# Swapping side chains on a minibinder for a zinc ribbon protein

The surface this binder covered was made of the edge of a beta sheet, a neighboring helix and a few loops, with leucines scattered among charged side chains. It belonged to a zinc ribbon domain-containing protein from Arcanobacterium phocae, possibly a single domain of it. Every structure and binding outcome here came from computer prediction, with nothing measured at the bench.

The target sequence: MPTINTGCFTARITCAGCGKHYQRKSRIKAGNKIRFWRCWSACKGQGNPCHAPNLRETMLENLITNLLELETFEPQAVMAQVETIEVHPDHLDVHLARKETLKVCLDEKGELL

The starting design, a 75-residue minibinder: SAYIELSEIPPELFSRALRLALRYARKERLPDDGSPTTFIIPLKDGGRIILFIFRIRRAKGRYHPRLVRAPIFPQ

The two are predicted to dock like this:
Amino acid sequence: MPTINTGCFTARITCAGCGKHYQRKSRIKAGNKIRFWRCWSACKGQGNPCHAPNLRETMLENLITNLLELETFEPQAVMAQVETIEVHPDHLDVHLARKETLKVCLDEKGELL
Amino acid sequence: SAYIELSEIPPELFSRALRLALRYARKERLPDDGSPTTFIIPLKDGGRIILFIFRIRRAKGRYHPRLVRAPIFPQ
């Protein structure tokens, strides 16, 4: 499964709690590298004061594909059509370039339902 | 885009989607002027559930959030 170009989400994911950009991270699970995005404050060892969920990169790809009604994920669609993704503890506000904001609910683990 | 009937949505899936939207709705104090607030719940298989949630006025002029309708738009 192809991964996203990291440049397309860079500086586009913002924590509603601290106002800072989410940071791209990775971990190894069952021998596979899993990429996810994490609140800046949580990355600095401050616990999770923003109550900000981690967001798996594959979830972000699938979400954008769904919201923009694409057949497959395209990094350039993010650059052209998505201004910001603002992360709240229990939902996302996705701000589109066409001046529309979508309130997106994820499950308790930050995944698609 | 086509509508499907509420009764055609798997009940467990609908219940989960409703709980997610209501968690937000309880925290954020939805508008009390009868306007709906729209929530999108994307699904793993490419579909989405769209919920419209209204705050309903009670006797004595107080309002409480309630779910009134849940149209679903398959992909």

The binder began with its first strand paired against the target's Lys103 to Cys105 stretch and its first helix lying alongside. Each round applied script-chosen swaps to the current lead, initially this starting design.

## The first helix and the paired strand

Round 1 made A21Q and Y24E in the first helix, and with them the binder was predicted to grip the target far worse. Ala21 had grazed the target's Cys105, while Tyr24 had rested against the target's His91 and Lys103 and hydrogen bonded to the lysine. The variant could not be placed reliably. Glutamate lacks the ring and glutamine needs more room than alanine, so either could have been responsible.

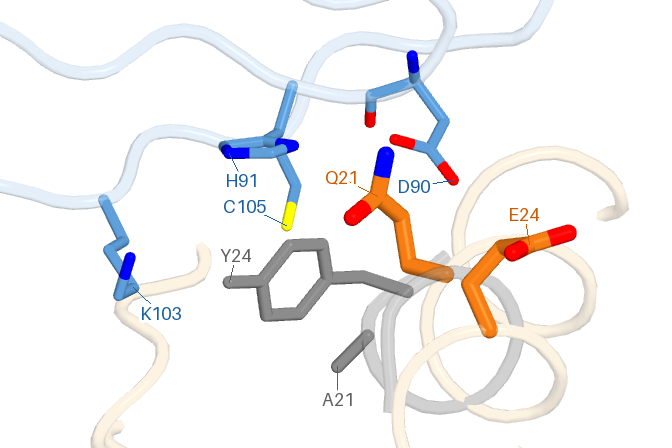
Y24E and A21Q overlaid on the earlier pose, with old side chains gray, new ones orange, and the target's Asp90, His91, Lys103 and Cys105 blue. The close-ups each come from a single predicted structure, whose polar contacts are dashed; only those that persist from model to model count as bonds in the text.

Round 2 paired L13G with F39K, which relative to the current lead probably bound much worse. In the helix, Leu13 had touched the target's Leu113, and in the first strand, Phe39 had covered the target's Cys105. No dependable complex emerged. Both swaps removed hydrophobic surface, and glycine may also have loosened the helix.

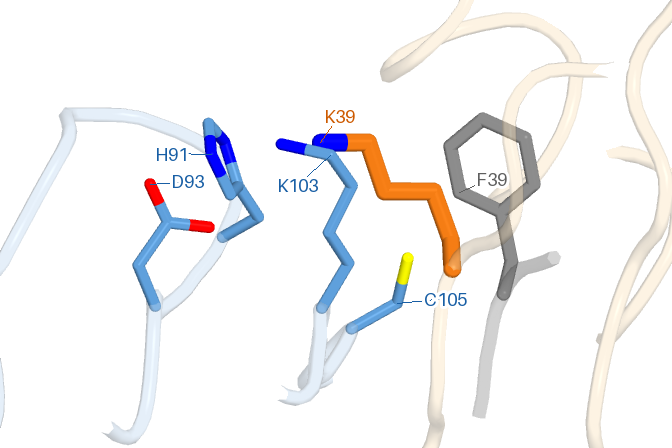
F39K overlaid on the earlier pose, near the target's His91, Asp93, Lys103 and Cys105.

## Around the turn between the strands

In round 3, R23K, L43T and R48Q sharply lowered predicted affinity from the current lead's baseline. Arg23 in the helix had only brushed the target's Asp90 and Glu108. Leu43 in the first strand had leaned on the target's Leu113, and Arg48 in the second had hydrogen bonded to the target's Asn66 and formed a salt bridge with Glu69. The new arrangement was uncertain, but threonine's shorter reach and glutamine's lack of charge were both plausible costs.

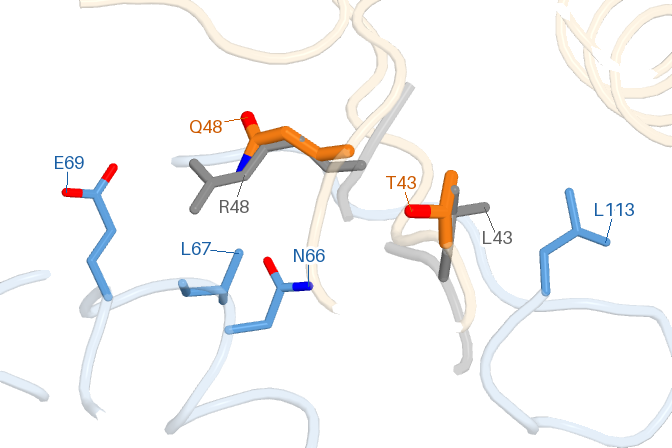
R48Q and L43T overlaid on the earlier pose, beside the target's Asn66, Leu67, Glu69 and Leu113.

Round 4 brought L43F and R48Y to the same strand positions, and modelled binding worsened greatly, leaving no trustworthy pose. Phenylalanine stayed hydrophobic but may have fitted poorly against the target's Leu113. Tyrosine could still donate a hydrogen bond, though it had no positive charge for the target's Glu69.

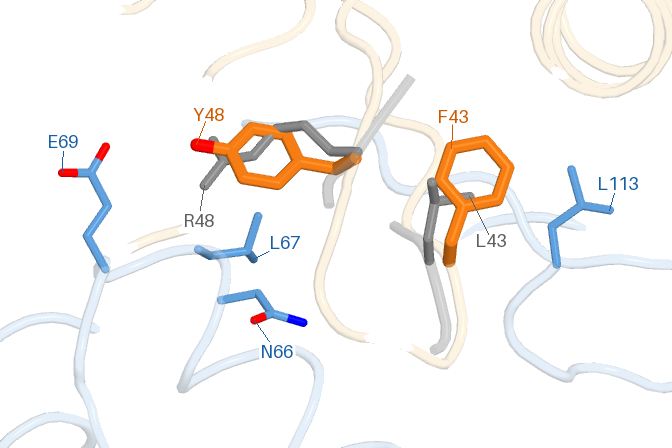
R48Y and L43F with the target's Asn66, Leu67, Glu69 and Leu113.

For round 5, our model estimated that Y24H in the helix and L43R in the strand greatly diminished binding. It could not settle on a docking arrangement. Histidine offered the target's His91 and Lys103 a smaller ring than tyrosine had, and arginine put a charge where leucine had met the target's Leu113.

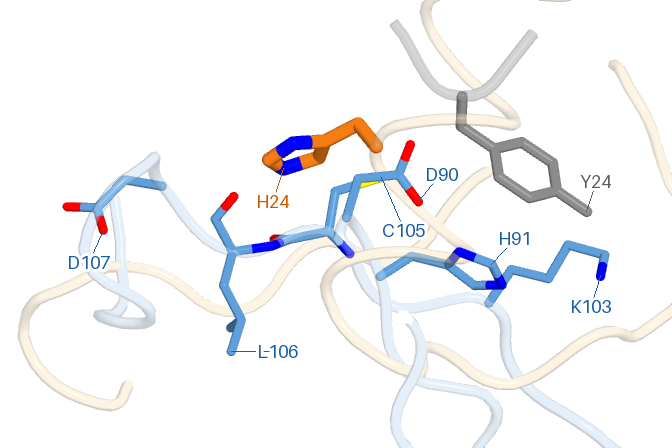
Y24H overlaid on the earlier pose, among the target's Asp90, His91, Lys103 and Cys105 to Asp107.

Round 6 combined P42S, K44I and Q75V, which probably left the binder holding the target less tightly. In the first strand, Pro42 had nestled among the target's Leu63, Val104 and Leu112, with a backbone hydrogen bond to Leu113. Ser42 made only a backbone bond to the target's Cys105. Next along the strand, Ile44 lost the contact that lysine had made with the target's Leu112, while Val75 at the binder's tail newly skimmed the target's Met59.

The whole binder shifted. Its Glu28 reached the target's Lys103 and its Ile40 reached Leu67 and Val104, but its helix lost touch with Leu113 and its Lys27 lost a salt bridge to Asp90. Proline's ring may have helped anchor the original position, although this round did not isolate it.

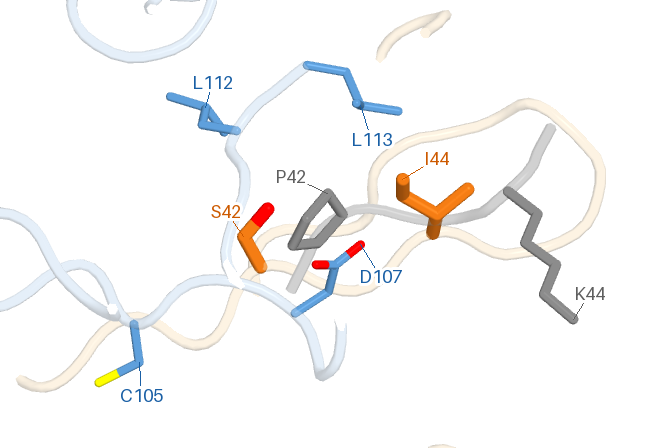
P42S and K44I, with the old binder overlaid on the new pose, near the target's Cys105, Asp107, Leu112 and Leu113.

With round 7's K27E, K44M and R48L, the binder was expected to grip far worse, and its position became uncertain. Glutamate put a like charge where the helix's Lys27 had paired with the target's Asp90. Leucine could not reproduce Arg48's polar bonds to the target's Asn66 and Glu69. Methionine seemed the mildest change, since it resembles the greasy stem of Lys44, which had lain against the target's Leu112.

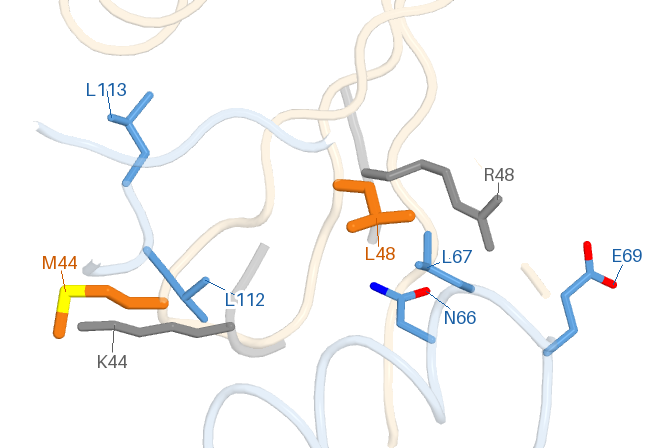
R48L and K44M with the target's Asn66, Leu67, Glu69, Leu112 and Leu113.

Round 8 tried Y24R and K44R, which probably bound much worse than the current lead, still the starting design. The prediction gave no reliable placement. Arginine kept Lys44's charge and long stem near the target's Leu112, but in the helix it traded Tyr24's ring for a positive charge beside the target's Lys103, arguably the bigger disturbance.

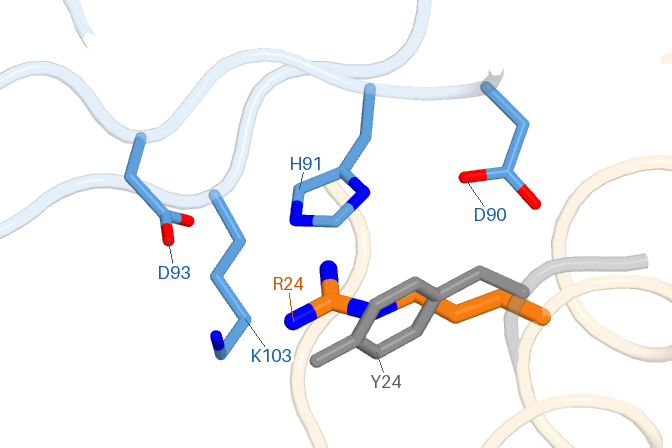
Y24R overlaid on the earlier pose, near the target's Asp90, His91, Asp93 and Lys103.

## The binder's ends and its central contacts

In round 9, P11R in the helix and P74K in the tail loop raised predicted affinity above the current lead's. Neither position touched the target consistently before or after, so the contacts did not explain the gain. Replacing prolines can change backbone preferences, and the added charge might have suited nearby acidic groups on the target. Both swaps were carried forward in the new lead.

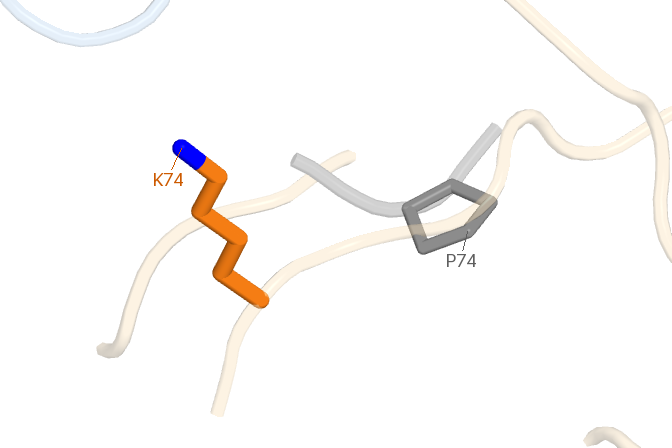
P74K, with the old binder overlaid on the new pose and no target residue near enough to draw.

Round 10 introduced A2R, Y24F and F73M, and computed binding worsened steeply, with no credible complex. Ala2 and Phe73, in loops at opposite ends of the binder, had made no lasting target contact. The helix's Tyr24 had lain against the target's His91 and hydrogen bonded to Lys103. Phenylalanine kept the ring without the hydroxyl, suggesting that this polar tip mattered, though the accompanying swaps left room for doubt.

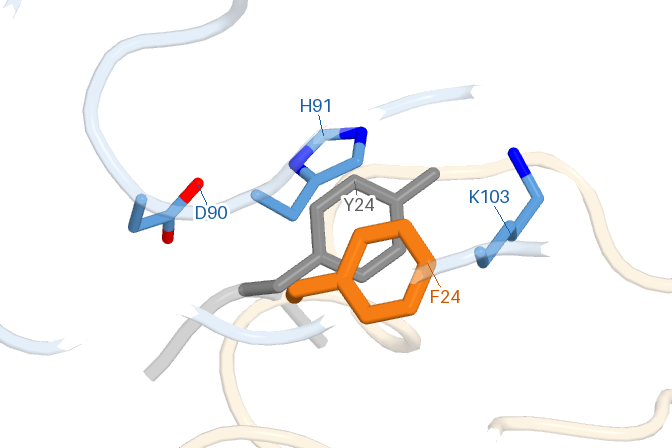
Y24F with the target's Asp90, His91 and Lys103.

In round 11, the model estimated that A17Q, I40V and Q75N severely diminished binding, and it could not position the variant with confidence. Ala17 in the helix had lightly touched the target's Leu113, where glutamine might have been crowded. Ile40 in the first strand had contacted the target's Leu102 and made backbone hydrogen bonds to Lys103 and Cys105. Gln75 at the tail had no regular partner.

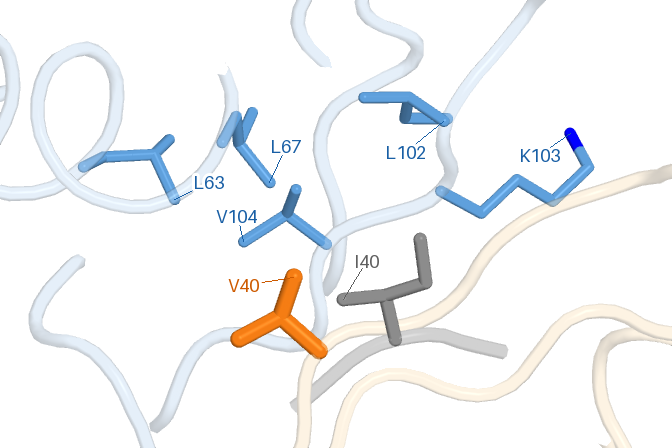
I40V with the target's Leu63, Leu67, Leu102, Lys103 and Val104.

## Along the sheet edge and its flanks

Round 12's A21M, T37E and G47R probably left the binder attached far less tightly. Ala21 in the helix had just reached the target's Cys105, Thr37 in the first strand had pressed against Lys103, and Gly47 in the turn had made a backbone hydrogen bond to Asn66. With no firm pose to inspect, crowding by the larger side chains was only a guess. Offering the target's lysine an opposite charge did not rescue the combination.

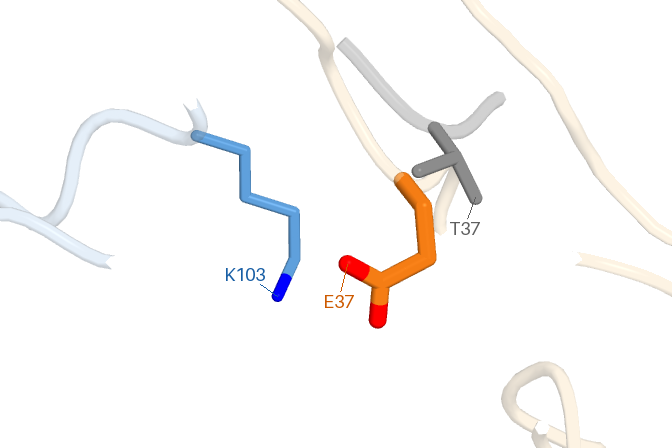
T37E beside the target's Lys103.

With I40V and F73M in round 13, the binder was predicted to grip about the same, and the current lead stayed. Val40 kept isoleucine's contact with the target's Leu102 and the backbone bonds to Lys103 and Cys105, as befits another branched, strand-friendly residue. Met73 in the tail, like phenylalanine, had no stable partner. This tolerance pointed suspicion toward the other swaps in rounds 10 and 11.

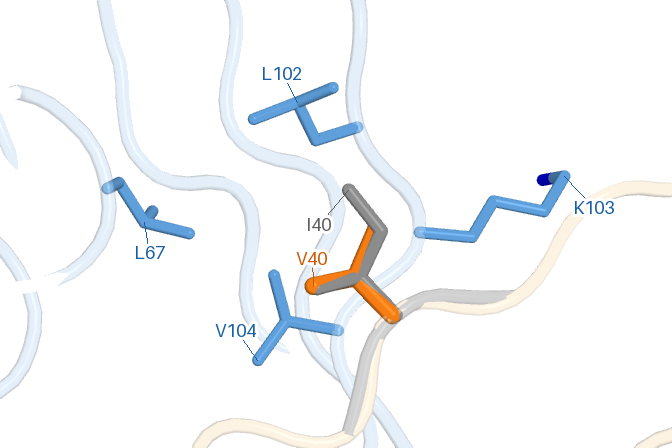
I40V with the target's Leu67, Leu102, Lys103 and Val104.

Round 14 made F39R, P42E and R48K, which relative to the current lead probably bound far worse. The complex could not be modelled with any certainty. In the first strand, arginine put a like charge where Phe39 had rested on the target's Lys103, and glutamate replaced the proline held among the target's Leu63, Val104 and Leu112. Lysine in the second strand at least preserved Arg48's charge for the target's Glu69.

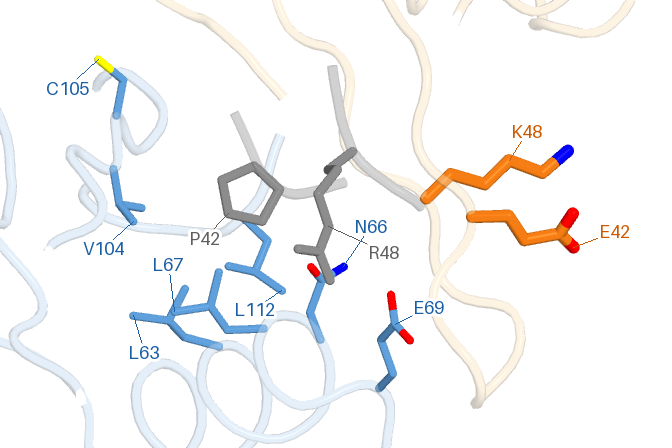
P42E and R48K overlaid on the earlier pose, near the target's Leu63, Asn66, Glu69, Val104 and Leu112.

In round 15, A21K, L43D and G46R drove expected affinity far below the current lead's, and no convincing pose remained. Ala21 in the helix and Gly46 in the turn had made glancing contact with the target's Cys105 and Asn66, respectively, and may have had little room for long side chains. Aspartate was a poor chemical match for the target's Leu113, which Leu43 had covered from the strand.

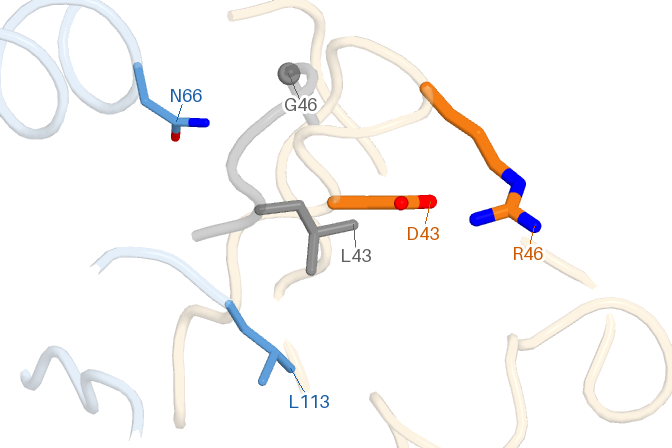
L43D and G46R overlaid on the earlier pose, with the target's Asn66 and Leu113.

Round 16 brought A2R, F14K and E28I, and modelled binding improved greatly. Position 2 in the opening loop and position 14 in the helix had no persistent target contact before or after. Farther along the helix, Glu28 had also lacked one, but Ile28 settled against the target's His91 and Lys103. A hydrophobic side chain plausibly suited that ring and the lysine's stem, though no variant tested E28I alone.

The binder also moved. Its Tyr24 gained a hydrogen bond to the backbone of the target's Leu106, and its Thr38 met Leu102 and paired its backbone with Lys103. The binder's Leu13 and Arg16 let go of the target's Leu113, and Arg16 lost its salt bridge to Glu108. All three swaps were kept.

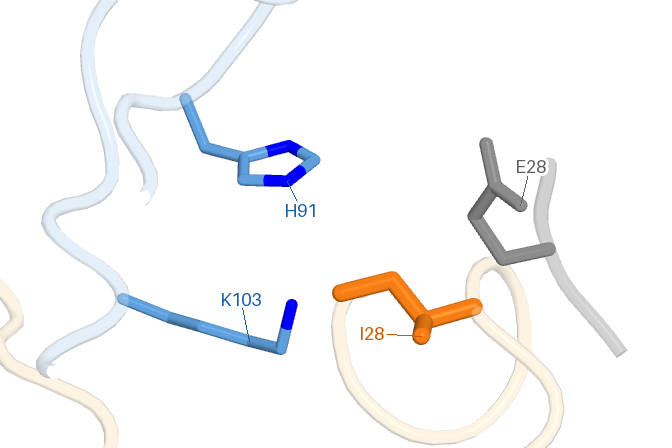
E28I with the target's His91 and Lys103.

## The interface as a whole

The round 16 design was the best overall, carrying A2R, P11R, F14K, E28I and P74K. It was predicted to bind far better than the start, with a confidently modelled interface.

The final sequence: SRYIELSEIPRELKSRALRLALRYARKIRLPDDGSPTTFIIPLKDGGRIILFIFRIRRAKGRYHPRLVRAPIFKQ

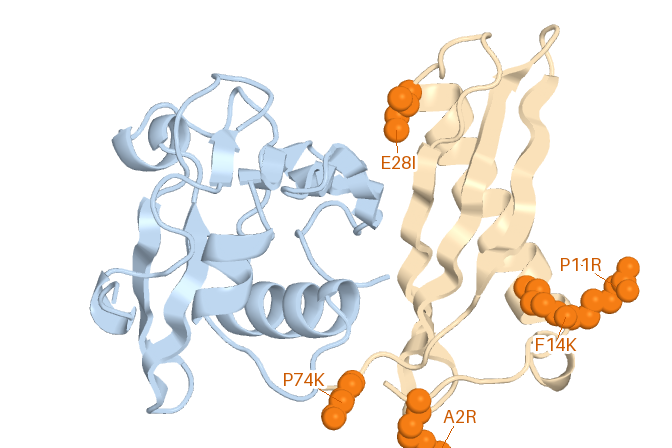
The final complex, with the target pale blue, the binder pale orange, and side chains that differ from the start as orange spheres.

The predictions favored a binder strand paired with the target's Lys103 and Cys105 through the backbone of positions 38 and 40. Along that strand they favored a branched hydrophobic residue at 40 for the target's Leu102, Phe39 against Lys103, and Pro42 and Leu43 against Leu112 and Leu113. On the helix, they favored Tyr24, with both ring and hydroxyl, and hydrophobic Ile28 around the target's His91, plus a positive Lys27 for Asp90.

In the final pose, the binder's Phe73 covered the target's Asn62, Leu63, Asn66 and Leu112. The binder's Arg55, Arg69 and Lys74 paired with the target's Glu100, Glu69 and Glu71, respectively, so Arg48 no longer supplied the bridge to Glu69.

The predictions disfavored combinations that replaced Tyr24 or Leu43, put charges at 39 or 42, or enlarged the binder's Ala17, Ala21 or turn glycines. Because swaps always came in groups, these remained inferences about individual positions.